# Shaping a nanobody against a DUF2095 domain-containing protein

The target is a DUF2095 domain-containing protein from Bacillota.

Target sequence: MKREELYDDLVRLLVRYGYPEEFGRAIATQLGTEKTMMRMLRYLRAARPASAEEIADEMLAICGEREMWQRKKASEYYSAKYYQMRYEGFGAPEDDPEE

Starting nanobody: EVQLVESGGGLVQPGGSLRLSCAASGRTSGIVFMAWYRQAPGKGRELVAGITRSGTTLYADSVKGRFTISRDNAKNTLYLQMNSLRPEDTAVYYCAALADGPGGGGGGGGPSAYYWGQGTLVTVSS

Folding the sequences together gives this model.
């Protein structure tokens, strides 16, 4: 599924839920990748969030998990542990695509 | 019914710093997300940074590590600390606030509303 299609789907869904298009675009842009946007779409369809605050929090949680996983792969875990401990419980990379 | 007034823009040299302020007034209790957007000449308006009522922050990749968004809830004021400014940061900066209406975005009979300030110009040039 193309990144552009996921971006458009995310924005349309958030507009359908009653949020401004600019907010939807901000969310989709921050996610940025097919995997994170698909994960956000699954959340939005299943959870039907009650507020913009919940939406932004979940988006950042998804992004933080990705950053924590990337940091573990790119550098020694020791350095990343100092700065990213708040995401440790959230950051289990169960969804990480190998291919 | 929410009014936003930006201040703090101006001319600054590359590498310099500015602090933008956005004072919110009116029916501010419904505001659940505030943000800074910017629009450079010939480009669309883009998100720079956002902050939720609970304090969760987000940033565009182009400003991470250089800009810091914060909010003073007692004063209903949003801030953007801009450090290490570059010529490409030149834009009109807009304060925005997302308010849940009587129906809210996800739970009610009406859509959420986005309020905008008039903008403040930031020019980064030698």
């Amino acid at each position: 599924m193309k990144r552009e299609e996921l971006y458009d789907d995310l924005v349309r869904l958030l507009v359908r839920y009653g949020y401004p298009e600019e907010f939807g675009r901000a969310i989709a842009t921050q996610l940025g990748t097919e995997k994170t946007m698909m994960r956000m779409l699954r959340y939005l369809r299943a959870a039907r969030p009650a507020s913009a605050e919940e939406i932004a929090d979940e988006m950042l949680a998804i992004c933080g998990e990705r950053e924590m996983w990337q940091r573990k792969k790119a550098s020694e875990y020791y350095s990343a542990k100092y700065y990213q401990m708040r995401y440790e419980g959230f950051g289990a990379p169960e969804d990480d695509p190998e291919e | 019914e929410v009014q936003l007034v930006e201040s703090g823009g101006g001319l600054v040299q590359p590498g310099g710093s500015l602090r933008l302020s956005c004072a919110a007034s009116g029916r501010t209790s419904g505001i659940v997300f505030m943000a800074w957007y910017r629009q450079a000449p010939g480009k669309g308006r883009e998100l720079v940074a956002g902050i939720t009522r609970s304090g969760t922050t987000l940033y565009a990749d182009s400003v991470k590590g250089r800009f810091t968004i914060s909010r003073d809830n007692a004063k209903n004021t949003l801030y953007l600390q801009m450090n290490s400014l570059r010529p490409e940061d030149t834009a009109v900066y807009y304060c925005a606030a997302l308010a849940d209406g009587p129906g809210g975005g996800g739970g009610g009979g009406g859509p959420s509303a986005y309020y905008w300030g008039q903008g403040t110009l930031v020019t980064v040039s030698s």

Every structure and outcome here is a computed prediction, and none is a measurement.

## CDR2 and the target's helices

The first variant carries L58T in CDR2, with residues numbered sequentially rather than by an antibody scheme. Should the binder carry this swap, its predicted affinity falls below that of the parent, meaning the best design so far. Binder L58 rests against target Q30, M59 and L60, all in helices. The threonine variant cannot be placed reliably, but a shorter, more polar side chain plausibly covers this largely hydrophobic patch less well. Leucine stays.

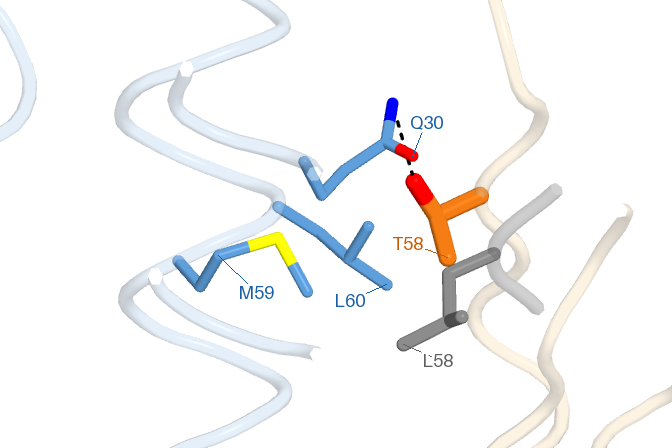
L58T beside target Q30, M59 and L60, with the old side chain in gray, the new one in orange and target residues in blue. Throughout, dashed lines are the polar contacts of just the one model drawn; the text follows the consensus of the predictions, so the two can differ.

Following T56A, also in CDR2, the modelled complex is about as stable as before. Binder T56 forms a hydrogen bond with target D57, whereas alanine only grazes D57 and L60. That bond therefore seems to add little, as often happens when water can serve both partners instead. The parent is unchanged.

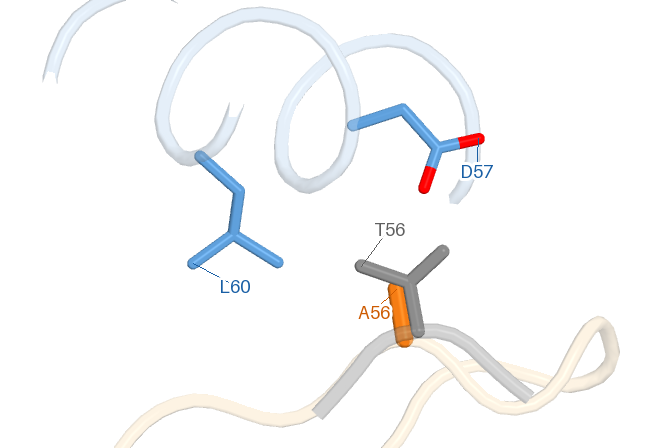
T56A with target D57 and L60.

The model says T56S strengthens the interface with the target. Serine also gives up the hydrogen bond and just brushes target D57 and L60, so the contacts do not explain its advantage over threonine or alanine. This variant becomes the parent.

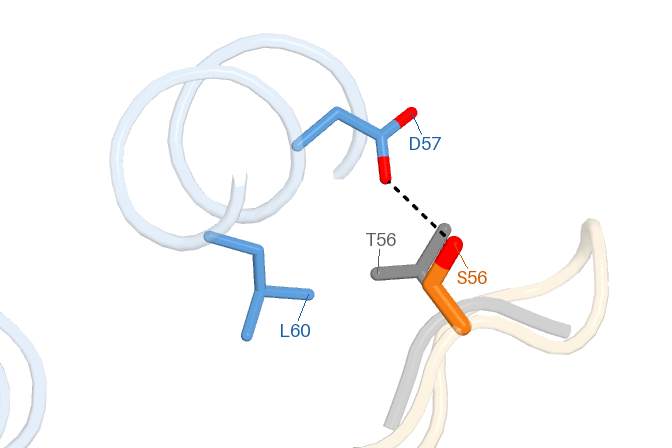
T56S with target D57 and L60.

If R53K were made in CDR2, binding would be expected to suffer. Binder R53 forms a salt bridge with target E53, which lysine hardly reaches, and framework Y37 also loses its packing against target E22. The charge is conserved, so arginine's longer reach and broader charged group may be what counts in this parent. The swap is set aside.

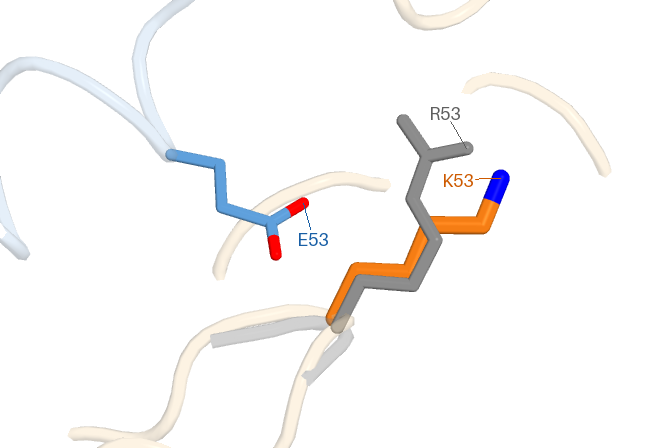
R53K with target E53.

## Aromatic residues around target F23

With Y114I in CDR3, the binder's predicted affinity drops. The tyrosine ring lies across target P20, E22 and F23, where a loop runs into a helix, while isoleucine reaches only P20. The smaller side chain presumably leaves part of that surface uncovered, and the parent keeps Y114.

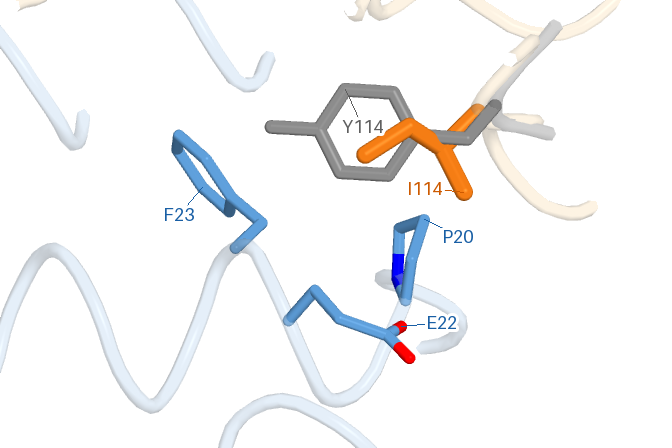
Y114I with target P20, E22 and F23.

Following F33W in CDR1, the computed complex is less stable. Binder F33 sits against target F23. Tryptophan keeps that contact and adds target A56, while binder R53 gains packing against target E53. These contacts do not account for the loss, a reminder that touching more of the target need not improve a design. F33 is retained.

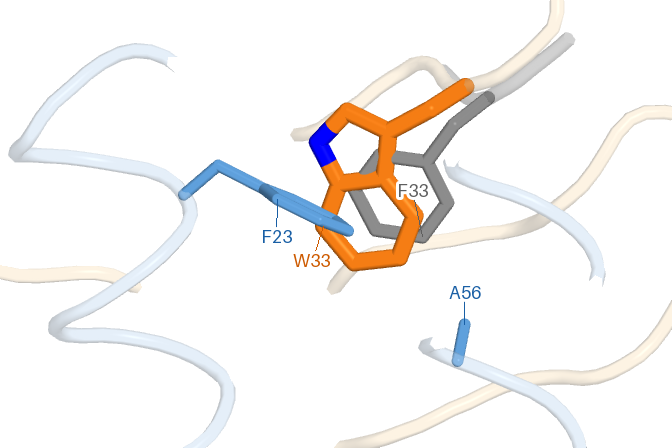
F33W with target F23 and A56.

## CDR3, CDR2 and the target's loops

The model says R53G/G104A/S112G greatly weakens the interface. In the parent, R53 makes its salt bridge with target E53. In CDR3, G104 skims target A50, and S112 lies against target Y19 while sharing a backbone-to-backbone hydrogen bond with target G18. No dependable binding arrangement emerges for the variant. Losing a charge and loosening two loops with glycine could both hurt, but no single swap can be blamed, and all are discarded.

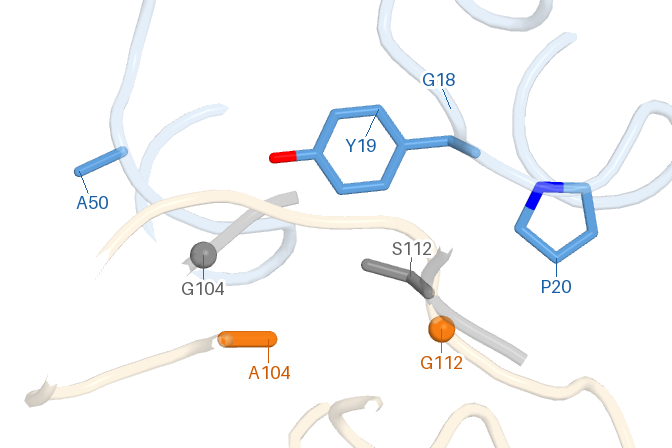
S112G and G104A with target G18, Y19, P20 and A50.

If T57E were made in CDR2, predicted binding would be essentially untouched. Threonine and glutamate alike make only glancing contact with target L60, so the new charge seems to have little to act on. The backbone of binder G106 gains a hydrogen bond to target Y19 without evident benefit, and the swap is not kept.

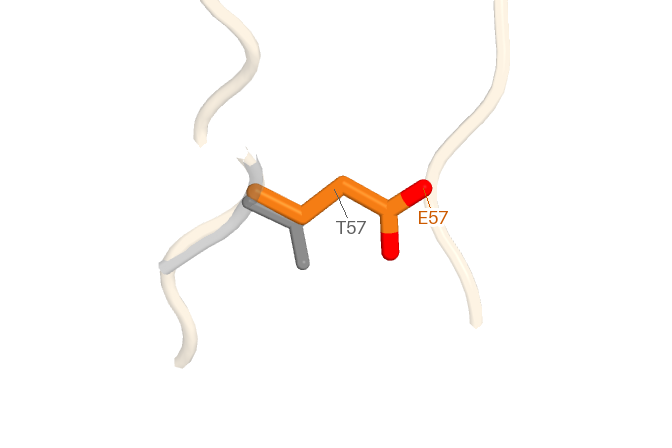
T57E, with no target residue near enough to be drawn.

Should the binder carry D100S in CDR3, its affinity is predicted to fall. Binder D100 nestles against S51 in a target loop, and the serine variant has no trustworthy placement to compare. Aspartate's length or charge may help seat CDR3 here. The parent keeps it.

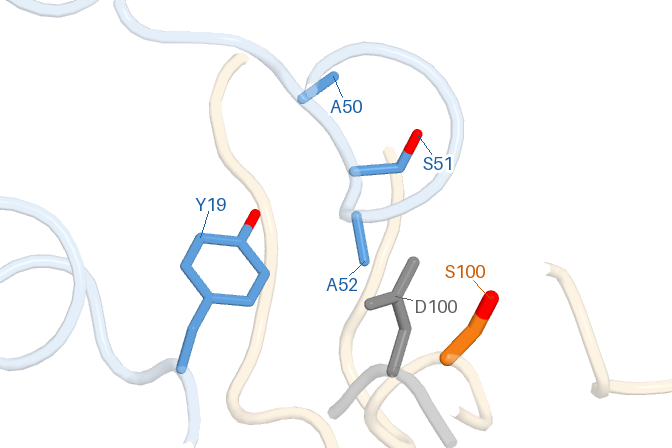
D100S with target Y19, A50, S51 and A52.

Following R53K/L98I/Y114I, the modelled complex is more stable. Yet all three positions lose contacts. Binder K53 scarcely meets target E53, where arginine made a salt bridge. In CDR3, L98 touched target P20, F23 and A52, whereas I98 touches only F23. Binder I114 keeps target P20 but lets go of E22 and F23.

The contacts offer no explanation for the gain. R53K and Y114I each did worse alone on this same parent, and L98I is never tried alone, so it is unclear whether it helps independently or changes how the others fit. Swaps that fail singly can still belong to a better combination, and all three pass into the new parent.

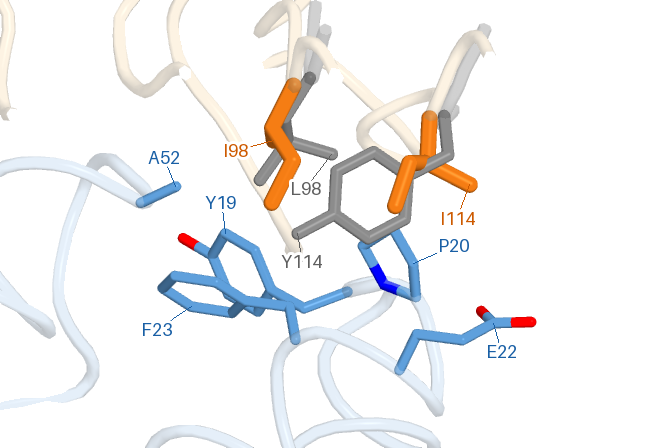
L98I and Y114I with target Y19, P20, E22, F23 and A52.

## The helical surface around target A26 and M59

The model says T52Y, in CDR2, greatly strengthens the interface. Binder T52 leaned only on target E53. Tyrosine reaches target Q30, A56, M59 and L60 and forms a hydrogen bond to the backbone of A26. Its chemistry appears well matched to the site, with a broad ring to cover hydrophobic helical surface and a hydroxyl to meet a polar backbone group.

The binder also shifts on the target. Its K53 now forms a salt bridge with target E53, its S56 settles against target L60, and its F33 moves from target F23 to A26. In the framework, Y37 loses its hydrogen bond to the backbone of target E22, and L47 leaves target A26. The gain belongs to one swap, though it may act partly through this rearrangement. The variant becomes the parent.

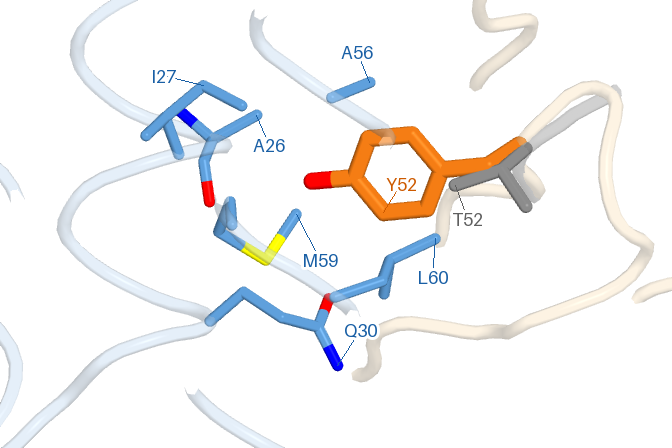
T52Y with target A26, I27, Q30, A56, M59 and L60, the old binder being overlaid on the new pose.

## Around target A52 and E53

If D100N were made in CDR3, binding would be predicted to weaken. Binder D100 now fits against target S51 and A52 and hydrogen bonds to the backbone of A52 and E53, despite lying near the negative charge of E53. Asparagine removes that repulsion but loses the bonds and only brushes S51 and A52. Elsewhere, binder P111 gains contact with target G18, and binder I98 loses target E22.

Since serine also did worse here, the carboxylate seems useful, probably as a strong acceptor for backbone NH groups. D100 stays.

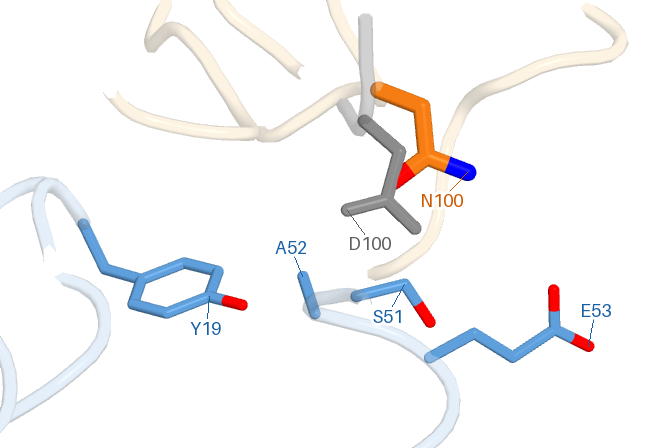
D100N with target Y19, S51, A52 and E53.

Should the binder carry V32Y in CDR1, its computed affinity falls steeply. Binder V32 is tucked against target A52 and E53, and with tyrosine there is no convincing placement of the binder. A large ring may simply not fit where the compact valine sits. The swap is dropped.

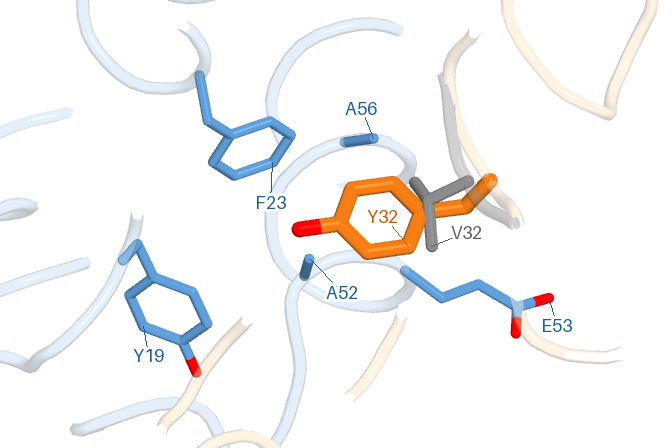
V32Y overlaid on the parent's pose, with target Y19, F23, A52, E53 and A56.

Following V32H, the predicted complex is far less stable. Valine's fit against target A52 and E53 again gives way to an uncertain arrangement. Histidine is smaller than tyrosine but still bulkier and more polar than valine, so both results suggest a tight spot suited to a small hydrophobic residue. The parent stands.

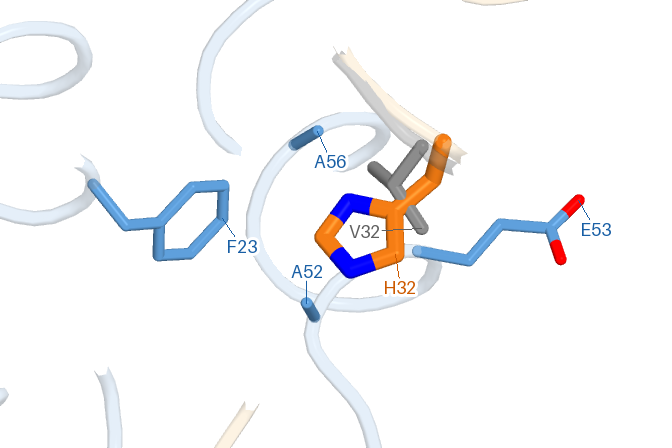
V32H overlaid on the parent's pose, with target F23, A52, E53 and A56.

## CDR1 and the neighboring loops

The model says V32E/L58Y/A113W severely weakens the interface. In the parent, V32 meets target A52 and E53, L58 lies along target A26, T29 and Q30, and A113 in CDR3 just reaches target P20. The variant cannot be positioned with confidence. Glutamate could be repelled by target E53, and either new ring could crowd the interface, but their effects cannot be separated. None is carried forward.

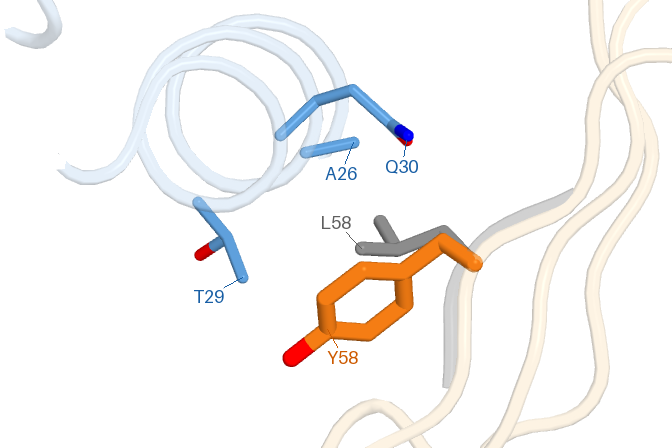
L58Y overlaid on the parent's pose, with target A26, T29 and Q30.

If F33N were made in CDR1, binding would be expected to suffer badly. Binder F33 covers target A26, and the asparagine variant yields no reliable complex. A small polar amide is probably a poor partner for that nonpolar spot. Tryptophan also did worse in the earlier pose, which suggests that size matters here as well as hydrophobicity. F33 stays.

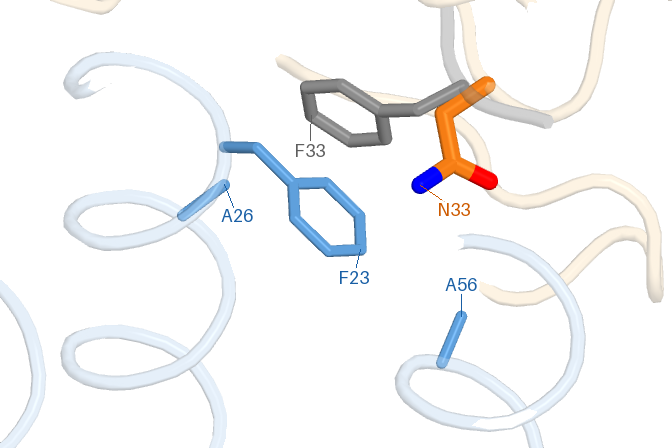
F33N overlaid on the parent's pose, with target F23, A26 and A56.

## The whole interface

The best design overall carries T52Y/R53K/T56S/L98I/Y114I. Its interface is modelled with confidence, and it is predicted to bind far better than the starting nanobody.

Final sequence: EVQLVESGGGLVQPGGSLRLSCAASGRTSGIVFMAWYRQAPGKGRELVAGIYKSGSTLYADSVKGRFTISRDNAKNTLYLQMNSLRPEDTAVYYCAAIADGPGGGGGGGGPSAIYWGQGTLVTVSS

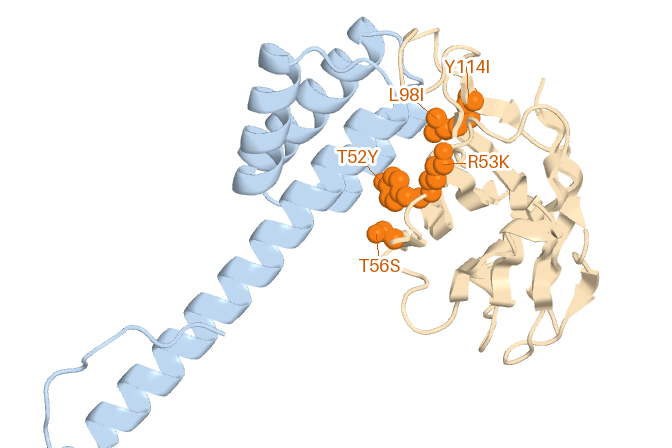
The final complex, with the target in pale blue, the binder in pale orange and side chains that differ from the start as orange spheres.

Above all, the predictions favor a tyrosine at binder position 52, covering target Q30, A56, M59 and L60 and hydrogen bonding to the backbone of A26. Beside it they favor serine at 56, and hydrophobic L58 and F33 over the target helix bearing A26. At target A52 and E53, the favored design offers a compact valine at 32, an aspartate at 100 to bond with the backbone, and a positive residue at 53 for the salt bridge.

Target Y19, P20, E22 and F23 are covered by binder Y37, I98, S112, I114 and W116, although the two isoleucines and K53 are supported only as a set. The predictions argue against bulky or polar residues at 32, a larger ring or small polar residue at 33, a short polar residue at 58, and removing the charge at 100 merely because a like charge lies nearby.